# Nanobody variants against a cyanobacterial DNA polymerase subunit beta

The target was DNA polymerase subunit beta from Cyanobacteriota, or possibly one domain of it. The nanobody's site spanned several strands, neighboring helices and the loop near the target's C-terminus.

Target sequence: MTTEISDRTSNESHYRQIYHRLGTTPEQLAQFCQRWQIVELSLFGSILRDDFNMNSDVDLLVTFKPNHSWGLEFIQMREQLSTLFNRPVDLMTRQSIINSPNILRRENILDSAEVIYVQKLEFILSQES

Starting nanobody: QVQLQESGGGLVQAGGSLRLSCAASGSTSGILMMGWYRQAPGKEREFVAAIDVRGVIDYRDSVKGRFTISRDNAKNTVYLQMNSLKPEDTAVYYCAALSRTDDEYYVYWGQGTQVTVSS

Residues are numbered sequentially along each chain, not by an antibody scheme. All structures and outcomes were computed, and none was measured in an assay. Each candidate was made from the running best, initially the starting nanobody, and compared with it.

## 1. Y105K

The first candidate put lysine in place of CDR3's Y105, which lay against target V39 and T63 and hydrogen-bonded to target E40. Predicted affinity fell, and the start remained the running best. The variant could not be placed reliably on the target. Lysine might seem a natural partner for glutamate, but it probably could not replace the flat packing surface of the ring.

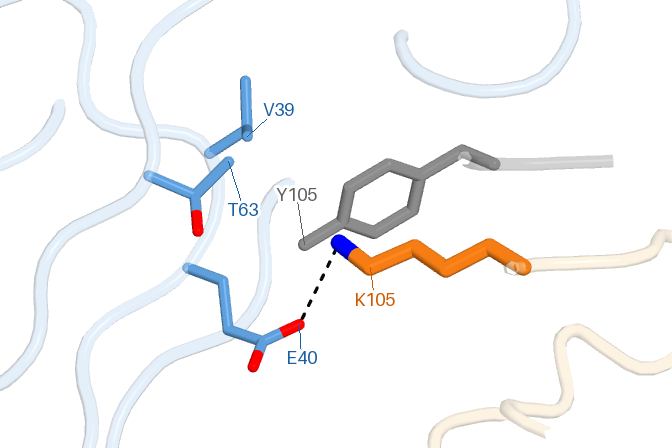
Y105K beside target V39, E40 and T63, with the old side chain in gray, the new one in orange and target residues in blue. The close-ups each come from a single predicted structure, whose polar contacts are dashed; a bond that most other predictions lack is treated as absent in the text.

## 2. L32G/R100Q/D102S

L32 in CDR1 rested on target E40. In CDR3, R100 formed a salt bridge with that glutamate while lying against the like-charged target R94, and D102 grazed target R94 and I98. With all three replaced, predicted binding was far weaker, and the candidate was dropped. No dependable pose emerged. Losing both packing and charge pairing at target E40 was a plausible cause, although the replacements could not be judged separately.

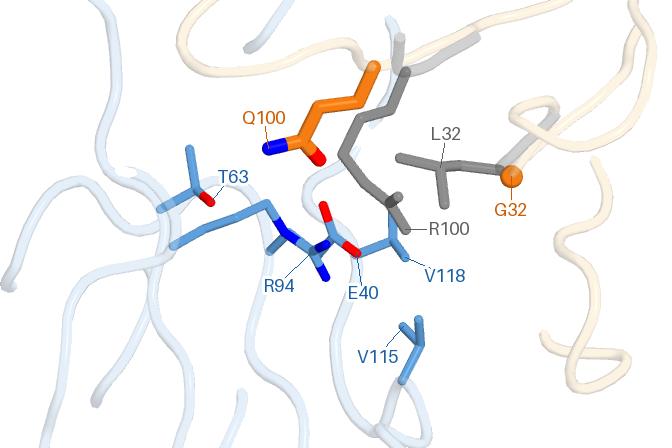
R100Q and L32G, laid onto the earlier design's pose, with target E40, T63, R94, V115 and V118.

## 3. V53Y/G55R/Y105K

Here Y105K was joined by two CDR2 replacements, at V53, which contacted target V115, and at G55, which only brushed target N11. The modelled interaction got much weaker, with no trustworthy geometry, so the start was retained. Since Y105K alone had cost less, the bulkier CDR2 residues probably added a penalty, perhaps through crowding.

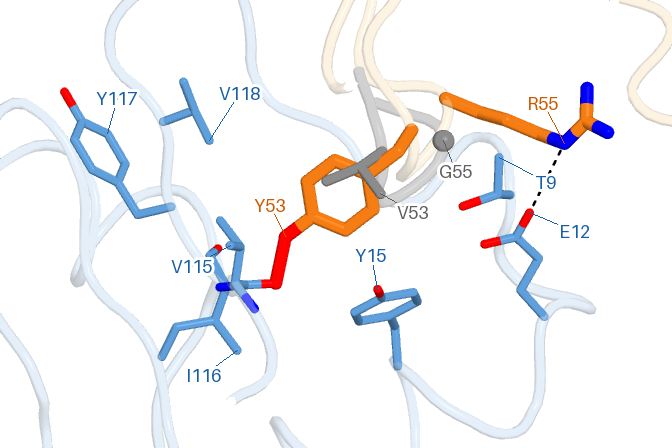
V53Y and G55R near target T9, E12, Y15 and V115 through V118.

## 4. D102A

Alanine replaced CDR3's D102, which had only glancing contact with target R94 and I98. Predicted affinity rose, and this candidate became the running best. A102 touched the same residues just as lightly. Elsewhere, binder Y37 gained contact with target E122 and binder W109 with target L125, while binder D58 no longer sat close to the like-charged E122. The local contacts did not explain the gain, though the nanobody may have settled more favorably against the target's C-terminal loop.

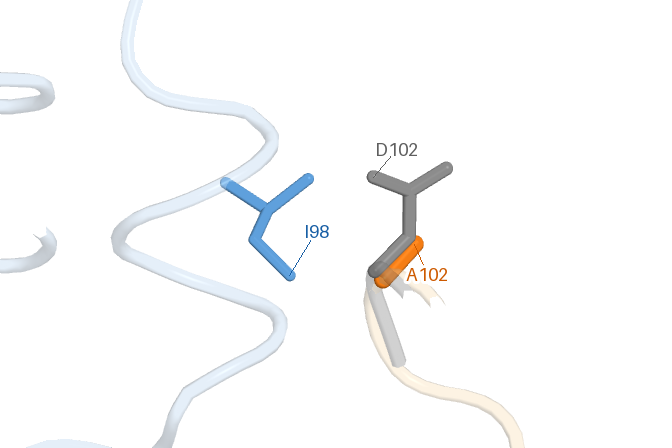
D102A beside target I98.

## 5. L98E

This replacement introduced a carboxylate at L98, a CDR3 residue that leaned on target L121. It was expected to reduce affinity sharply and was not kept. E98 lay against target I124 instead, and binder R54 lost its backbone hydrogen bond to target N11. The likely problem was the cost of stripping water from a charge among aliphatic side chains.

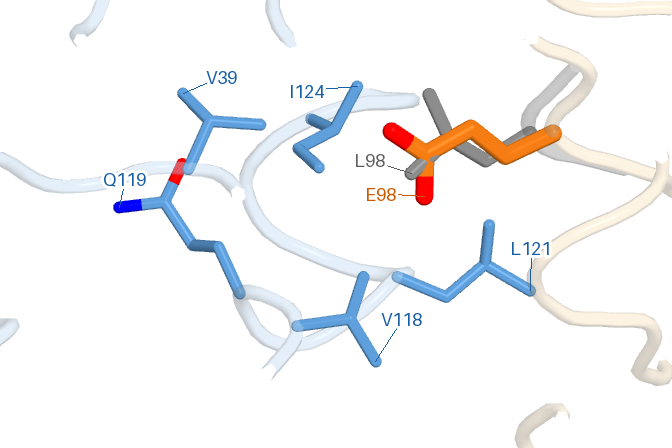
L98E with target V39, V118, Q119, L121 and I124.

## 6. R54E/Y105R

R54 in CDR2 stretched across target Y15, V115, I116 and Y117, with hydrogen bonds to target N11 and the I116 backbone. Binder Y105 covered target V39, E40 and T63, hydrogen-bonding to E40 and T63. Replacing both made predicted binding far weaker, and the running best stood. The pose was too uncertain to read. Glutamate probably suited the largely hydrophobic patch poorly, and arginine may have shared lysine's shortcomings at binder position 105.

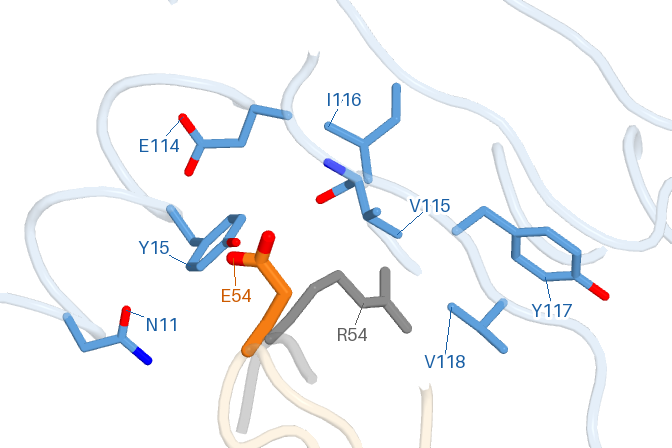
R54E, laid onto the earlier design's pose, with target N11, Y15 and E114 through V118.

## 7. M33W/R54I

Tryptophan replaced CDR1's M33, which touched target L121, and isoleucine replaced binder R54 on the patch around target Y15. The modelled interaction got stronger, and both replacements were carried forward.

In a shifted pose, W33 lay against target V118, K120 and I124 and hydrogen-bonded to the backbone of target Q119. I54 covered the same patch as the arginine without its hydrogen bonds, suggesting that nonpolar contact was enough there. Binder D52 gained a salt bridge to target K120. In the framework, F47 moved from target E122 to L121, and Y37 lost its packing on both. Neither replacement could be credited alone.

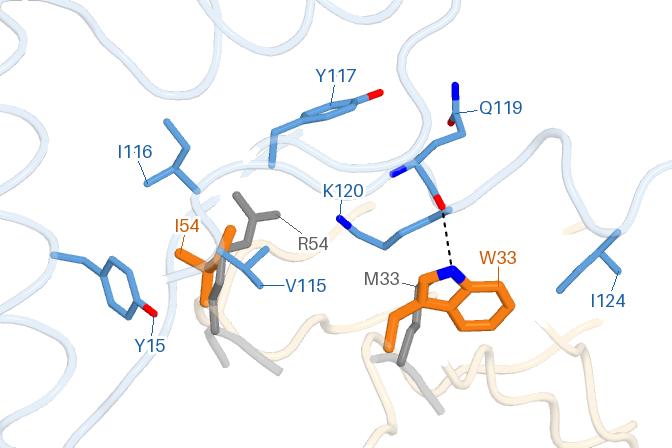
R54I and M33W with target Y15, V115, I116, Y117, Q119, K120 and I124.

## 8. W33A/R100S/V107F

This candidate removed binder W33 from the target's C-terminal loop, took R100 away from target E40, and enlarged CDR3's V107, which contacted target F123 and I124. Predicted affinity fell steeply, and nothing was kept. No reliable complex was obtained. Truncating two well-engaged side chains seemed a sufficient explanation, but a poor fit of the phenylalanine could not be excluded.

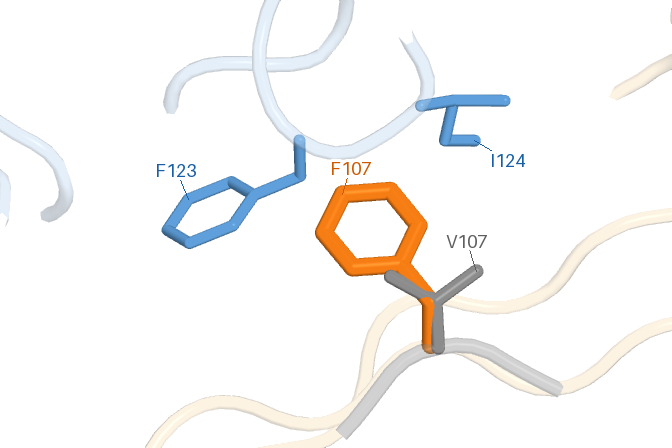
V107F, laid onto the earlier design's pose, beside target F123 and I124.

## 9. Y59F

The hydroxyl was removed from CDR2's Y59, whose backbone hydrogen-bonded to that of target T2. Predicted binding was essentially unchanged, so the running best kept its tyrosine. F59 made no persistent contact with the target, suggesting that neither the hydroxyl nor this link to the target's N-terminus contributed much.

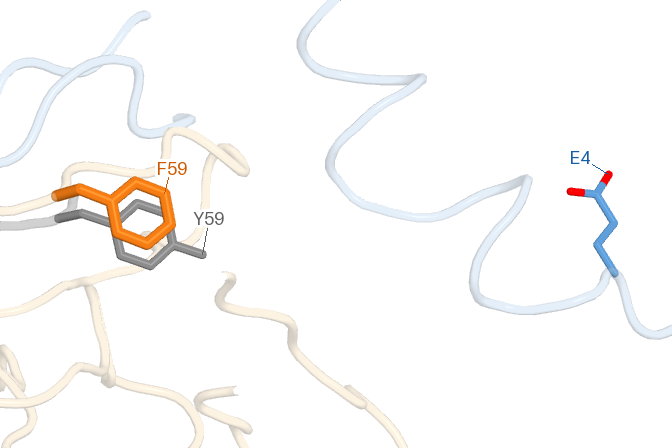
Y59F with target E4.

## 10. W33Q/I54R/E104D

Glutamine replaced binder W33 beside target V118, K120 and I124, and I54 reverted to arginine on the patch around target Y15. CDR3's E104, which had no consistent target contact, became aspartate. Predicted affinity held about level, and the running best stayed.

The pose shifted, with Q33 hydrogen-bonding to the backbones of target Q119 and L121. R54 recovered its earlier hydrogen bonds, and D104 grazed target P66. Binder Y37 gained packing on target L121 and L125, while binder D52 lost its salt bridge. Apparently this more polar arrangement served about as well as the tryptophan and isoleucine.

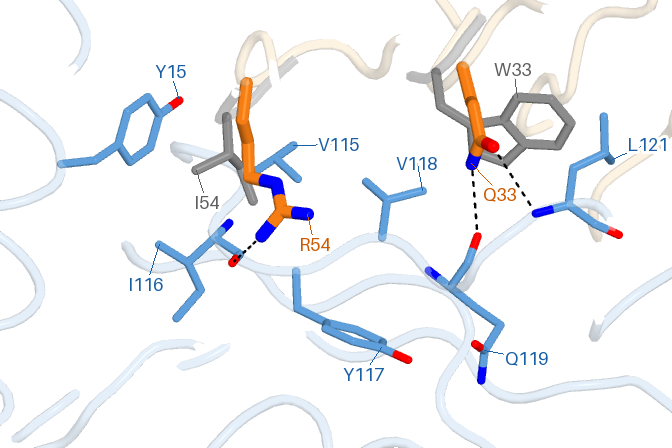
I54R and W33Q with target Y15, V115 through Q119, and L121.

## 11. D52Y/V56I

Both replacements lay in CDR2. D52 contacted target V118 and paired with target K120, whereas V56 merely skimmed target T3, E4 and K120. The modelled interaction got far weaker, and the pair was discarded.

Y52 still touched target V118 and K120 but could not form the salt bridge, and I56 met target P26 in a shifted pose. Binder W33 lost its contacts with target V118, Q119 and K120. Because candidate 10 had given up the same salt bridge at no net cost, displacement of W33 by the bulky tyrosine may have mattered more.

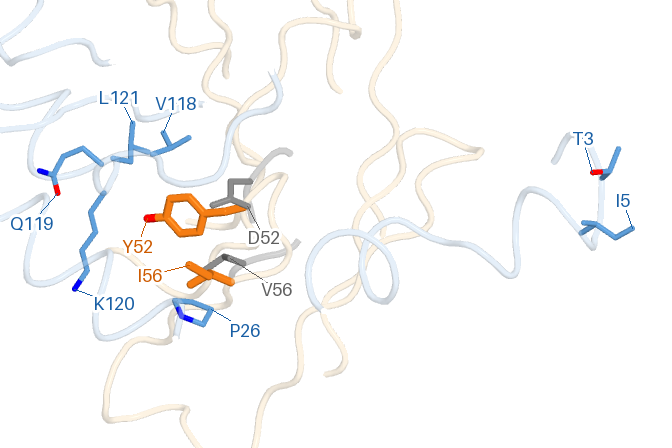
D52Y and V56I with target T3, I5, P26 and V118 through L121.

## 12. V56N/I57T

Polar residues replaced CDR2's lightly engaged V56 and its neighbor I57, which shared a backbone hydrogen bond with target E4. Predicted binding was weaker, leaving the running best in place. Neither new residue held a lasting target contact. As the pose moved, binder F47 and V107 gained contact with target E122 and L125, respectively, but binder Y105 lost its packing against target E40. These mixed changes offered no clear explanation.

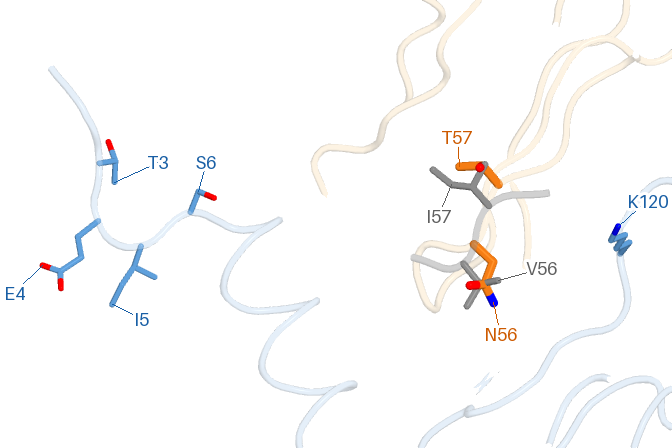
V56N and I57T with target T3 through S6 and K120.

## 13. W33Q/D58N/V107L

W33Q, beside the target's C-terminal loop, reappeared with different partners. D58 in CDR2 had hydrogen-bonded to target T3 and formed a salt bridge with target K120, and binder V107 had rested on target F123 and I124. The combination was expected to enhance affinity, and it became the running best.

The pose shifted, and Q33 again bonded to the backbones of target Q119 and L121. N58 stayed against target K120 and hydrogen-bonded to target E122, while L107 only brushed target L121 and I124. Binder Y37, F47 and A50 gained packing on target L125, E122 and L121, respectively, although the salt bridges to K120 disappeared. A neutral amide probably sat more comfortably than aspartate near target E122, but no candidate isolated that effect.

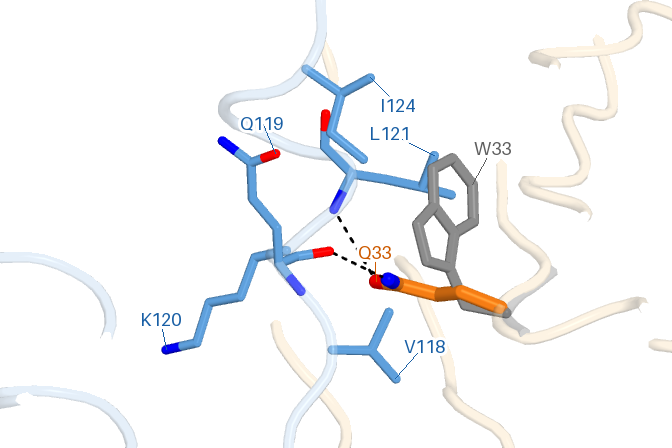
W33Q with target V118 through L121 and I124.

## 14. Q33A/I54Y/A96F

Alanine replaced binder Q33, which bonded to the target backbone, and tyrosine replaced I54 on the patch around target Y15. CDR3's A96, just within reach of target L121, became phenylalanine. Predicted affinity fell a long way, and the candidate was set aside. With no credible pose to inspect, lost hydrogen bonds and crowding by either new ring all remained possible causes.

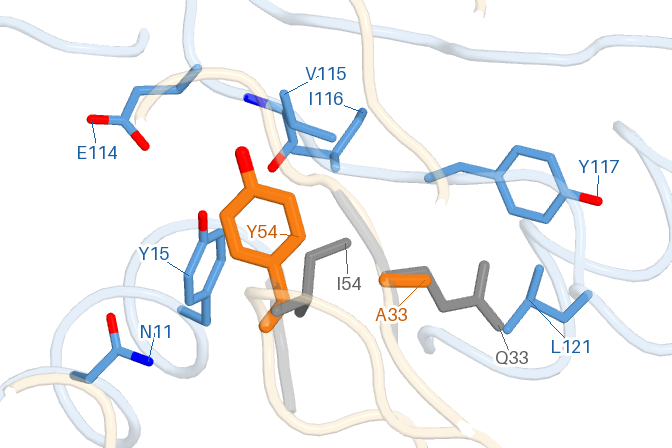
I54Y and Q33A, laid onto the earlier design's pose, with target N11, Y15, E114 through Y117, and L121.

## 15. V53F/I54L

These CDR2 replacements enlarged V53, which touched target V115, and changed the branching of I54, which covered target Y15 and V115 through Y117. The modelled interaction got weaker, and neither was retained.

F53 took over much of the isoleucine's patch, while L54 moved onto target Y15, Y19 and P26. In the altered pose, binder D103 gained a salt bridge with target R94, but binder Y105 lost its packing on target V39 and its hydrogen bond to target T63. The larger ring may have pushed CDR2 out of register, disturbing CDR3 in turn.

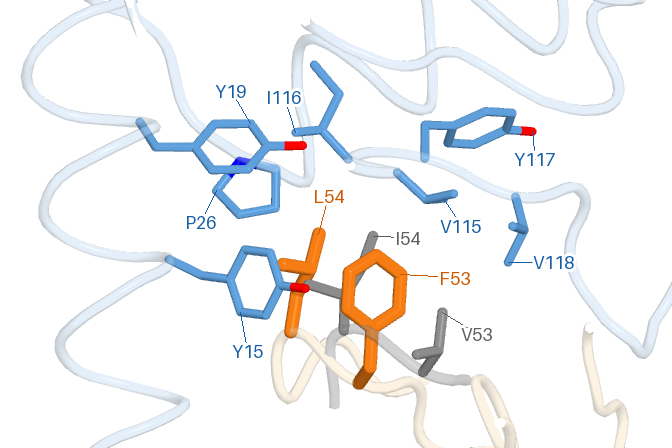
I54L and V53F with target Y15, Y19, P26 and V115 through V118.

## 16. G35Y/Y105A

A tyrosine was added at CDR1's G35, which scarcely reached target L121, and another was removed at binder position 105, where it engaged target V39, E40 and T63. Predicted binding was much weaker, so the running best was unchanged.

Y35 pressed against target L121 in a shifted pose, and A105 touched target V39 and formed a backbone hydrogen bond with target F64. Binder Q33 lost its bonds to the target backbone. Bulk at position 35 may have pried the target loop away, compounding the loss of the CDR3 ring.

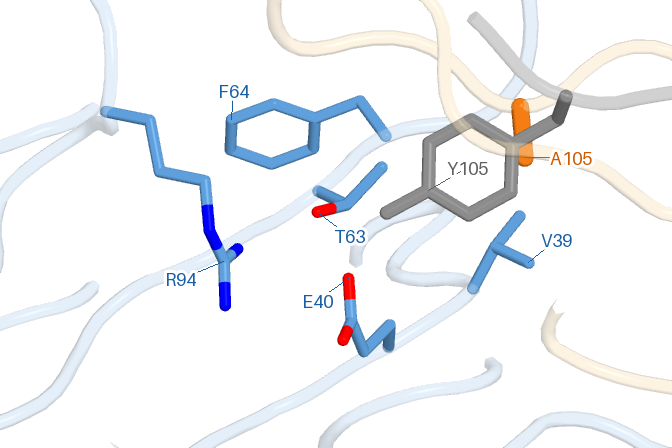
Y105A with target V39, E40, T63, F64 and R94.

## The best design and what the predictions favor

Candidate 13 was the best overall, differing from the start by M33Q/R54I/D58N/D102A/V107L. Its predicted binding was far stronger than the start's, and its interface was modelled with confidence.

Final nanobody: QVQLQESGGGLVQAGGSLRLSCAASGSTSGILQMGWYRQAPGKEREFVAAIDVIGVINYRDSVKGRFTISRDNAKNTVYLQMNSLKPEDTAVYYCAALSRTADEYYLYWGQGTQVTVSS

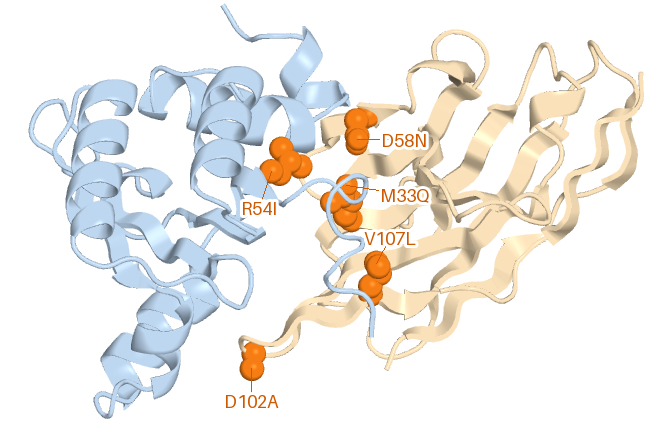
The whole final complex, with the target in pale blue, the binder in pale orange and side chains that differ from the start as orange spheres.

The predictions favored a binder that engaged three neighboring surfaces. Along the target's C-terminal loop, they favored glutamine or tryptophan at binder position 33, each able to hydrogen-bond to the backbone. Binder Y37, F47, A50 and L98 supplied hydrophobic cover for target L121, I124 and L125, and the best design placed a neutral amide, N58, beside target E122.

On the patch formed by target Y15 and V115 through Y117, the preferred arrangement was a compact valine at binder position 53, with isoleucine or arginine providing packing at 54. Around target E40, the better designs all retained the salt bridge from binder R100 and the ring and hydroxyl of Y105. Nearby, alanine was favored over aspartate at binder position 102.

The clearest things to avoid, each tested alone, were glutamate at binder position 98 and lysine at 105. Combined replacements also argued, less directly, against large rings at 35, 52 and 53, an acid at 54, alanine at 33 and loss of the positive charge at 100.